# Mutating a minibinder against a mussel cystatin domain-containing protein

The target was a cystatin domain-containing protein from Mytilus galloprovincialis.

Target sequence: MAFEPGAYMVERKCGAEEQQLVGSTQMKQAVQRARNGEDPGEMLALTYRSQVVNGFQYVVKVKTADNVFLLLKILQPPGTTRANAQFERLKVTDQIPIDF

Starting binder: SEEEDVEEFLRTLIKILKEGLEAVRNPPGYMSREKLRSNAESLLRASENILKMYEGRPIFRKYLDRAEELRQEIVEALKAQ

Predicted structure:
Amino acid sequence: MAFEPGAYMVERKCGAEEQQLVGSTQMKQAVQRARNGEDPGEMLALTYRSQVVNGFQYVVKVKTADNVFLLLKILQPPGTTRANAQFERLKVTDQIPIDF
Amino acid sequence: SEEEDVEEFLRTLIKILKEGLEAVRNPPGYMSREKLRSNAESLLRASENILKMYEGRPIFRKYLDRAEELRQEIVEALKAQ
């Protein structure tokens, strides 16, 4: 599955907001489902890119508890908070920088 | 409440606009100038649509004004290139 290129801004180091984005139970469960049941554990948010569309889109690089690097595509609908962010898809990667 | 959620949403828009302005002013070496300009122009169009979504709601005016200020700074930064 290919991540479509978009108008994402520059890659930035994650902070507390991005850690909250990937740390929710719903996000962890969605990642687990997309990885055929493999539990990601606590994911460490590393870097991200964002873009404005009809709401916000993020690509967040995370490291799982078992040291797998993932790129997560996450959607935040307009007028909503990070608590409403929705998992779209993931890509397993061995690259440290985001390569979208 | 819905209003609190929209305020947080607009604060996030402002953060992304600040990030875009910084990127235009201090372009990363890995992104071509053409791609950065294209991305910044897309940011301007998309943010305009969000501002229109809320422009009739006075409770959000301070956020919309700040966002518009940042959008104009991005426009000026693009002209300077």
């Amino acid at each position: 599955m290919a991540f479509e290129p978009g108008a994402y801004m520059v890659e930035r180091k994650c902070g507390a907001e991005e850690q909250q984005l990937v740390g929710s139970t719903q996000m962890k469960q969605a990642v687990q489902r997309a990885r055929n049941g493999e539990d990601p554990g606590e994911m460490l948010a590393l870097t991200y890119r964002s873009q404005v569309v009809n709401g916000f889109q993020y690509v967040v690089k995370v490291k799982t508890a078992d040291n797998v690097f993932l790129l997560l595509k996450i959607l935040q609908p307009p007028g909503t908070t990070r608590a409403n962010a929705q998992f779209e898809r993931l890509k397993v990667t061995d690259q440290i920088p985001i390569d979208f | 409440s819905e209003e609190e959620d929209v305020e947080e949403f607009l604060r996030t828009l402002i953060k992304i606009l600040k990030e875009g302005l910084e990127a235009v002013r201090n372009p990363p070496g890995y992104m071509s100038r053409e791609k950065l300009r294209s991305n910044a122009e897309s940011l301007l169009r998309a943010s305009e649509n969000i501002l229109k979504m809320y422009e009739g709601r006075p409770i959000f005016r301070k956020y919309l004004d700040r966002a518009e200020e940042l959008r104009q700074e991005i426009v000026e930064a693009l002209k300077a290139q």

All structures and binding outcomes described here were computed, and none was measured.

## Step 1: p.Glu8Ser + p.Met31Gln

The p.Glu8Ser + p.Met31Gln variant was predicted to bind less strongly than the starting design, our first baseline. Glu8, on the binder's first helix, had rested against target Thr81 and formed a salt bridge with target Arg82. Short, neutral serine only grazed Thr81, and binder Lys15 now lay near the like-charged Arg82. Loop residue 31 was marginal as either side chain, so the lost charge pair seemed the likelier cause.

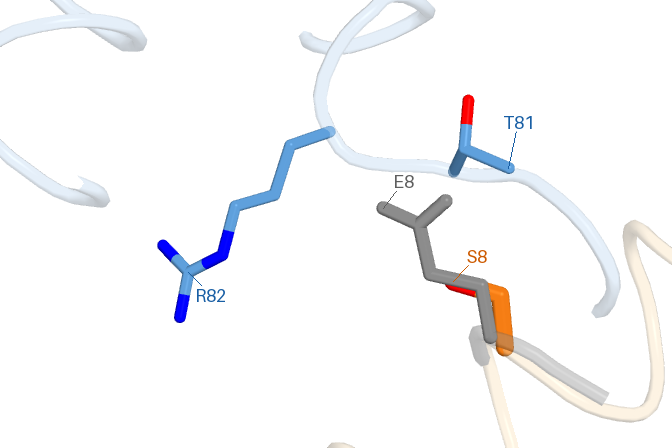
Position of p.Glu8Ser beside target Thr81 and Arg82, with the old side chain gray, the new one orange and target residues blue. Throughout, dashed lines are the polar contacts of just the one model drawn; only those that persist from model to model count as bonds in the text.

## Step 2: p.Phe9Ile + p.Tyr30Trp

In the model, p.Phe9Ile + p.Tyr30Trp appeared to leave the binder worse at binding. Phe9, in the first helix, had lain against target Gly55, Phe56, Pro78 and Gly79. Isoleucine reached Thr80 but gave up Gly55 and Pro78, perhaps for want of a flat ring. In the binder's loop, tryptophan lost Tyr30's hydrogen bond to the backbone of target Glu11. Either change could have contributed.

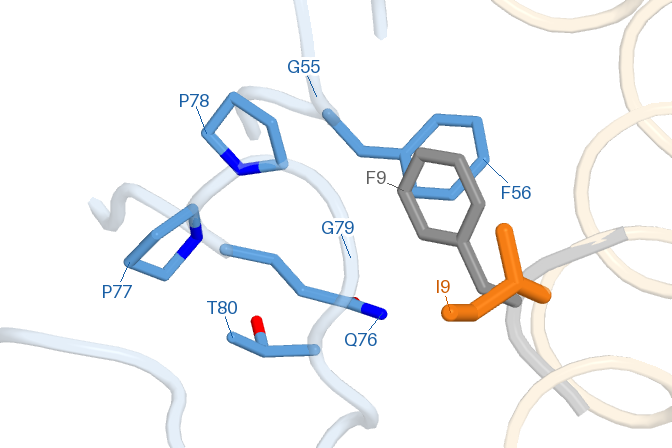
Close-up of p.Phe9Ile with target Gly55, Phe56 and Gln76 through Thr80.

## Step 3: p.Phe9Trp + p.Leu36Met

The p.Phe9Trp + p.Leu36Met pair was a large predicted regression from the baseline. Tryptophan kept the phenylalanine's partners, added target Gln76 and hydrogen-bonded to the backbone of target Pro77, while binder Glu8 slipped off target Thr81. Residue 36, in the second helix, remained peripheral. The bigger ring may have been hard to accommodate, but the contacts did not explain so large a drop.

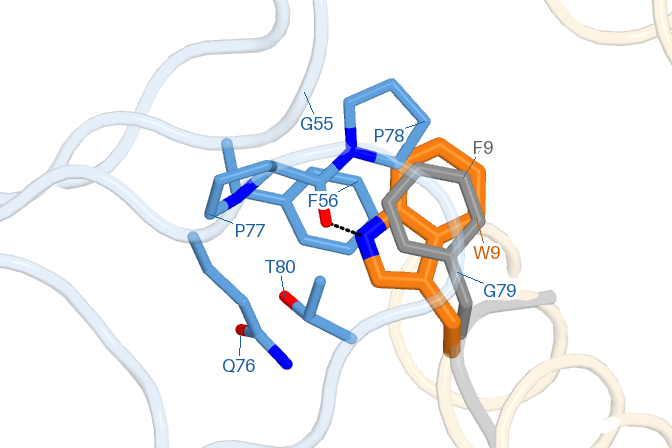
Close-up of p.Phe9Trp with target Gly55, Phe56 and Gln76 through Thr80.

## Step 4: p.Asp5Met + p.Thr12Phe

The p.Asp5Met + p.Thr12Phe variant probably bound far less strongly, going by the prediction. Along the first helix, Asp5 had touched target Thr81, and Thr12 had touched target Phe56. The mutant could not be placed reliably on the target, so there were no new contacts to read. Crowding by a ring in threonine's place was one possible cause.

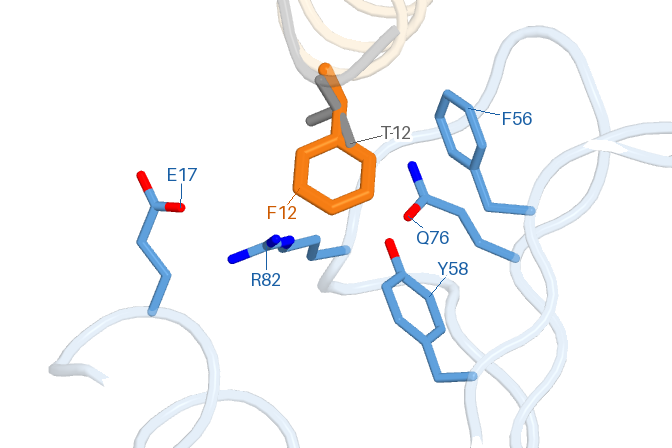
Close-up of p.Thr12Phe with target Glu17, Phe56, Tyr58, Gln76 and Arg82.

## Step 5: p.Glu19Ser + p.Ala46Ser

As modelled, p.Glu19Ser + p.Ala46Ser left the binder poorer at binding. Glu19, in the first helix, had lain along target Arg12, with a backbone hydrogen bond to it and another hydrogen bond to target Tyr48. Serine kept only glancing contact with target Val10 and Arg12. On the second helix, Ser46 stayed against target Val52 and gained a hydrogen bond to its backbone, which apparently did not make up for losing the glutamate.

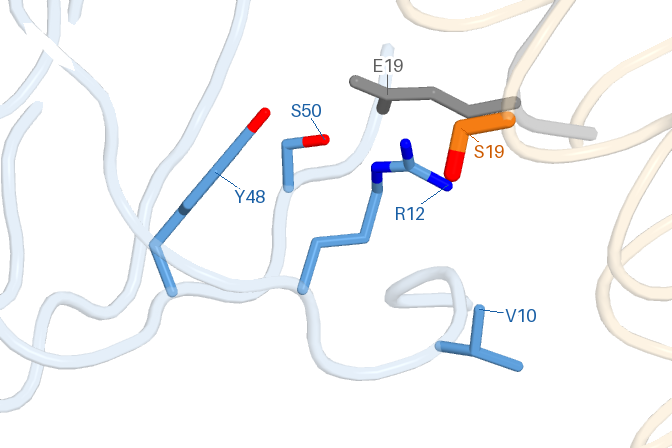
Close-up of p.Glu19Ser with target Val10, Arg12, Tyr48 and Ser50.

## Step 6: p.Asp5Gln + p.Phe9Glu

With p.Asp5Gln + p.Phe9Glu, predicted binding fell far below the baseline. Gln5 met target Thr81 much as aspartate had. Glu9 retained target Phe56 and hydrogen-bonded to the Gly79 backbone, but no longer covered Gly55 or Pro78. Replacing a ring with a carboxylate on this largely nonpolar patch was plausibly the main cost, since a charge is expensive to take out of water.

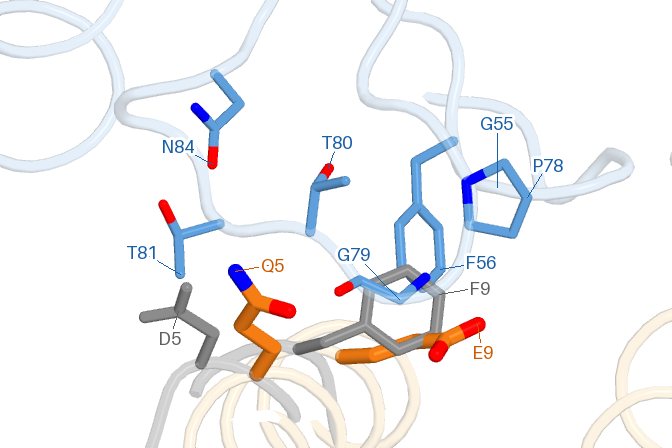
Close-up of p.Asp5Gln + p.Phe9Glu with target residues including Gly55, Phe56, Pro78, Gly79 and Thr81.

## Step 7: p.Leu13Val + p.Ile16Val

The p.Leu13Val + p.Ile16Val variant was expected to bind much less strongly. Both first-helix residues had sat against the target's strands at Val52 and Phe56, with Ile16 also reaching Ser50. The model found no trustworthy arrangement for the mutant complex. Each valine removed just one carbon, suggesting that this hydrophobic patch needed to be closely filled.

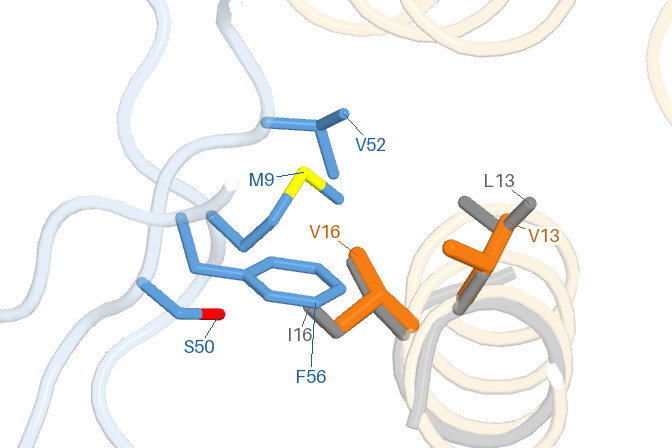
Close-up of p.Leu13Val + p.Ile16Val with target Met9, Ser50, Val52 and Phe56.

## Step 8: p.Glu7Ala + p.Gly56Lys

In the model, p.Glu7Ala + p.Gly56Lys left binding about where it was. Neither binder position, 7 in the first helix or 56 in a loop, made lasting contact with the target before or after, which fitted the indifference to added positive charge. The starting design remained the baseline.

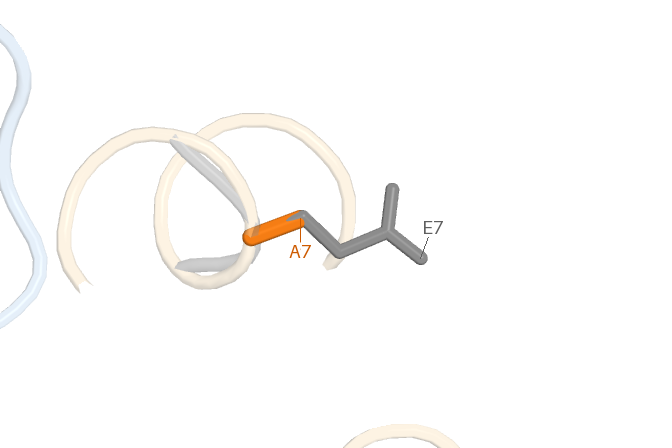
Close-up of p.Glu7Ala, with no target residue near enough to be drawn.

## Step 9: p.Glu22Asp + p.Glu48Leu

The p.Glu22Asp + p.Glu48Leu pair was a predicted improvement and became the baseline. Glu22, in the first helix, had only brushed target Arg12, whereas aspartate formed a salt bridge with it. The shorter side chain presumably placed the same charge better. Residue 48, in the second helix, stayed clear of the target, though an indirect contribution from leucine could not be excluded.

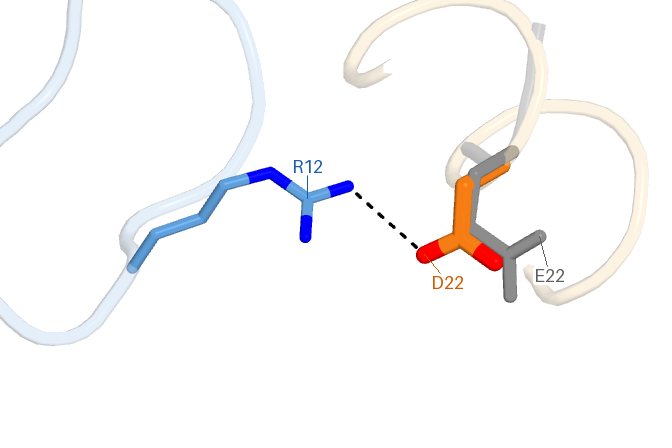
Close-up of p.Glu22Asp with target Arg12.

## Step 10: p.Ala46Gln + p.Arg61Lys

The p.Ala46Gln + p.Arg61Lys variant was predicted to bind more strongly, and both mutations were carried forward. Gln46 leaned on target Val52 as alanine had, while binder Leu13 lost its contact with that valine. Residue 61, in the third helix, was away from the interface. These contacts offered no clear reason for the gain.

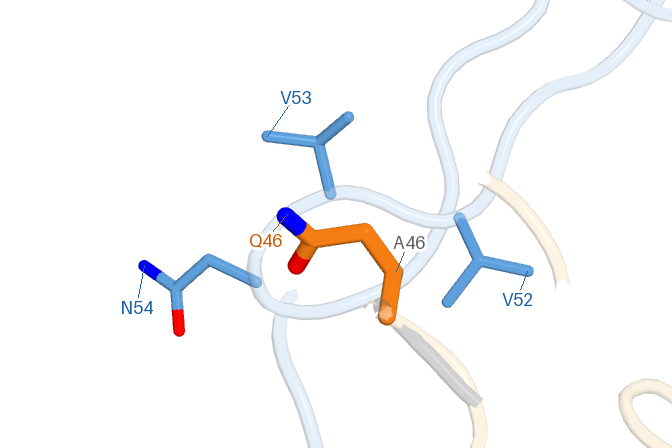
Close-up of p.Ala46Gln with target Val52, Val53 and Asn54.

## Step 11: p.Glu2Tyr + p.Gln46Gly

As modelled, p.Glu2Tyr + p.Gln46Gly made the binder better at binding, and this became the baseline. Residue 2, at the start of the first helix, had no lasting target contact in either form. Gly46 hardly reached target Val52, but binder Leu13 regained it. Binder Glu8 now also lay against target Arg82 and hydrogen-bonded to its backbone, although binder Lys15 lost its salt bridge to target Glu17. The binder may have settled differently, but with gains accompanying both glutamine and glycine, smallness at 46 was no simple explanation.

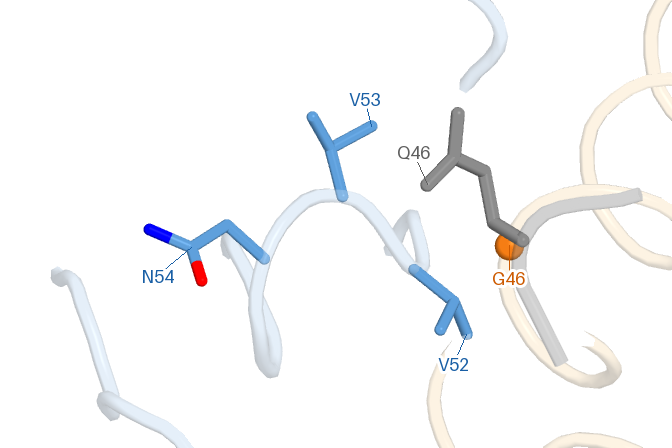
Close-up of p.Gln46Gly with target Val52, Val53 and Asn54.

## Step 12: p.Glu8Gln + p.Thr12Asn

The p.Glu8Gln + p.Thr12Asn pair was a predicted regression from the new baseline. Glutamine, similar in size to glutamate but uncharged, lost the salt bridge and backbone hydrogen bond to target Arg82 and only skimmed target Thr81. Asn12 preserved threonine's contacts with target Phe56 and Arg82 and added a hydrogen bond to Tyr58. Together with step 1, this pointed to the charge at position 8.

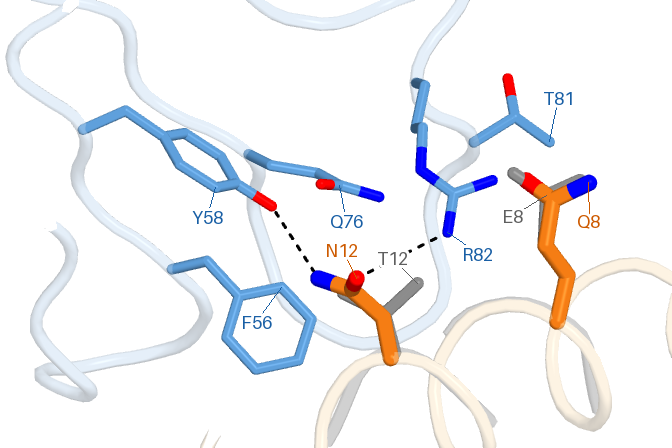
Close-up of p.Glu8Gln + p.Thr12Asn with target Phe56, Tyr58, Gln76, Thr81 and Arg82.

## Step 13: p.Val6Ser + p.Tyr30Ile

The p.Val6Ser + p.Tyr30Ile variant was expected to bind about as strongly as the baseline, which stayed in place. Ser6, in the first helix, lost valine's faint touch on target Gly79, and Ile30 lost the hydrogen bond to target Glu11. Binder Leu43 also left target Met9, and binder Tyr54 lost its hydrogen bond to the Gly79 backbone. These contacts seemed dispensable, which made p.Phe9Ile the stronger suspect in step 2.

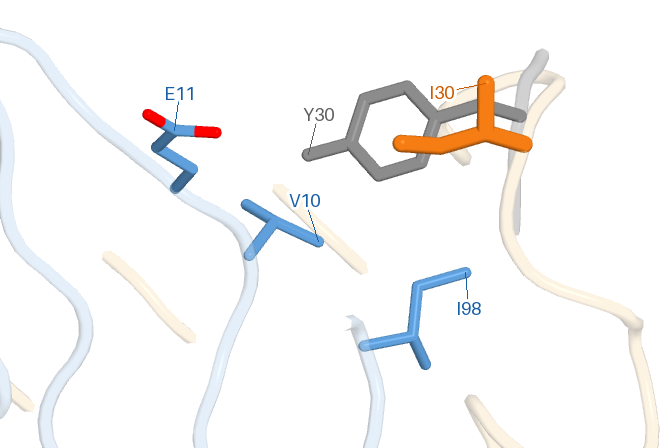
Close-up of p.Tyr30Ile with target Val10, Glu11 and Ile98.

## Step 14: p.Leu13Asp + p.Tyr54Arg

In the model, p.Leu13Asp + p.Tyr54Arg left the binder far worse at binding. Asp13 kept target Phe56 but lost Val52, and brought a charge to a hydrophobic surface. Arg54, in the second helix, lost the hydrogen bond to target Gly79, and binder Glu8 let go of target Arg82. Since the Gly79 bond had gone without apparent cost in step 13, the aspartate looked the likelier cause.

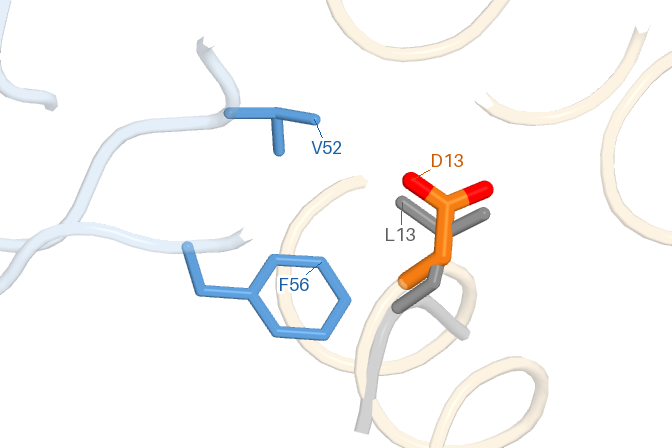
Close-up of p.Leu13Asp with target Val52 and Phe56.

## Step 15: p.Ala23Trp + p.Met53Leu

With p.Ala23Trp + p.Met53Leu, predicted binding fell below the baseline. Trp23, in the first helix, kept alanine's contact with target Val10 and extended to Met9. Leu53, in the second helix, met target Pro78 as methionine had. The extra contact did not translate into a gain, and nothing in the contacts accounted for the decline.

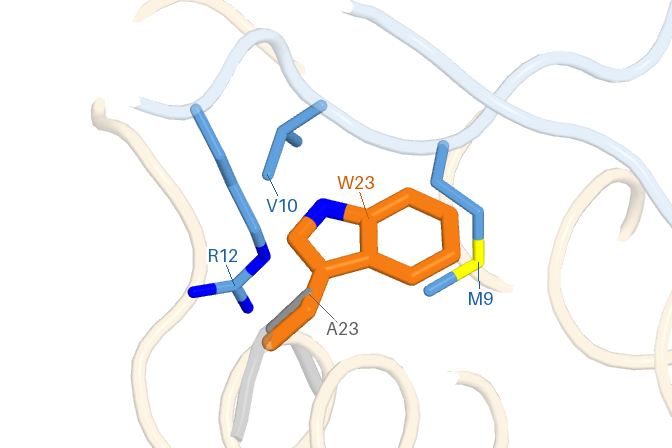
Close-up of p.Ala23Trp with target Met9, Val10 and Arg12.

## Step 16: p.Leu13Ile + p.Leu43Ile

The p.Leu13Ile + p.Leu43Ile variant was predicted to bind far less strongly. Ile13 kept target Phe56 but lost Val52, while Ile43, in the second helix, retained target Met9 and Val52 and added Gln51. Losing Val52 was unlikely to be the whole story, since Leu13 had lost it in step 10. Isoleucine branches closer to the backbone than leucine, so the fit or the helices themselves may have suffered.

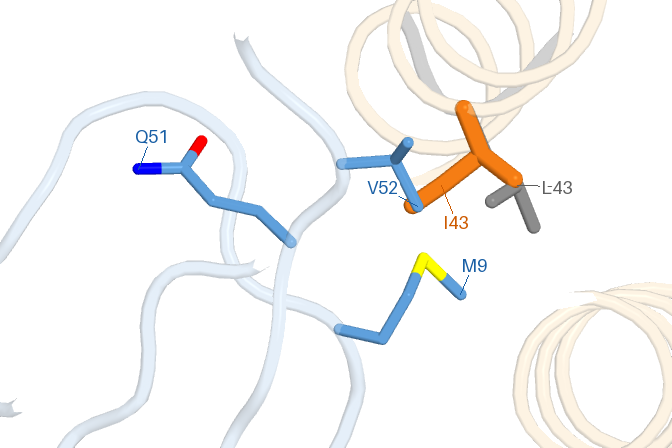
Close-up of p.Leu43Ile with target Met9, Gln51 and Val52.

## The resulting design

The best design was the baseline from step 11, carrying p.Glu2Tyr + p.Glu22Asp + p.Ala46Gly + p.Glu48Leu + p.Arg61Lys relative to the start. It was predicted to bind far better than the starting design, with a confidently modelled interface.

Final binder: SYEEDVEEFLRTLIKILKEGLDAVRNPPGYMSREKLRSNAESLLRGSLNILKMYEGRPIFKKYLDRAEELRQEIVEALKAQ

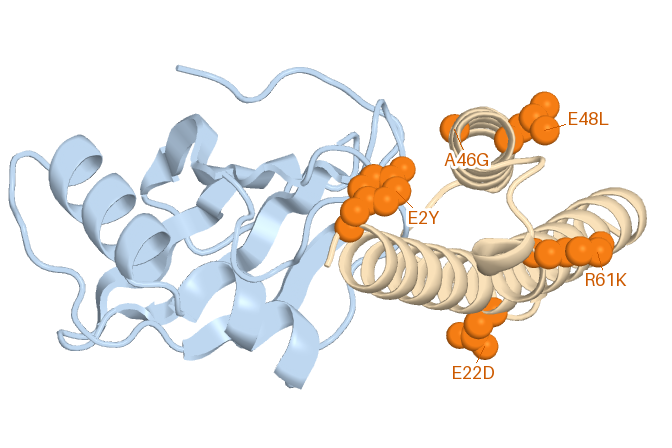
The whole final complex, with the target pale blue, the binder pale orange and side chains that differ from the start shown as orange spheres.

## What the target wants from a binder

Mutations always came in pairs, so preferences at single positions remained inferences. The predictions favored a closely fitted hydrophobic center: binder Phe9 across target Gly55, Phe56 and the Pro77 to Gly79 loop, Leu13 against target Val52 and Phe56, Ile16 against Phe56, and Leu43 against Val52.

Around that center, they favored acidic binder residues facing the target's arginines: Glu8 at Arg82, and Glu19 and Asp22 at Arg12, with Glu19 also hydrogen-bonding to target Tyr48. Binder positions 6, 7, 30 and 56 tolerated the changes tried, and position 46 accepted both glutamine and glycine.

The predictions argued against shrinking, rebranching or charging the hydrophobic center, and against removing the carboxylates at binder positions 8 and 19. Variants with larger rings at binder positions 9, 12 or 23 also fared worse, even where the ring added contacts.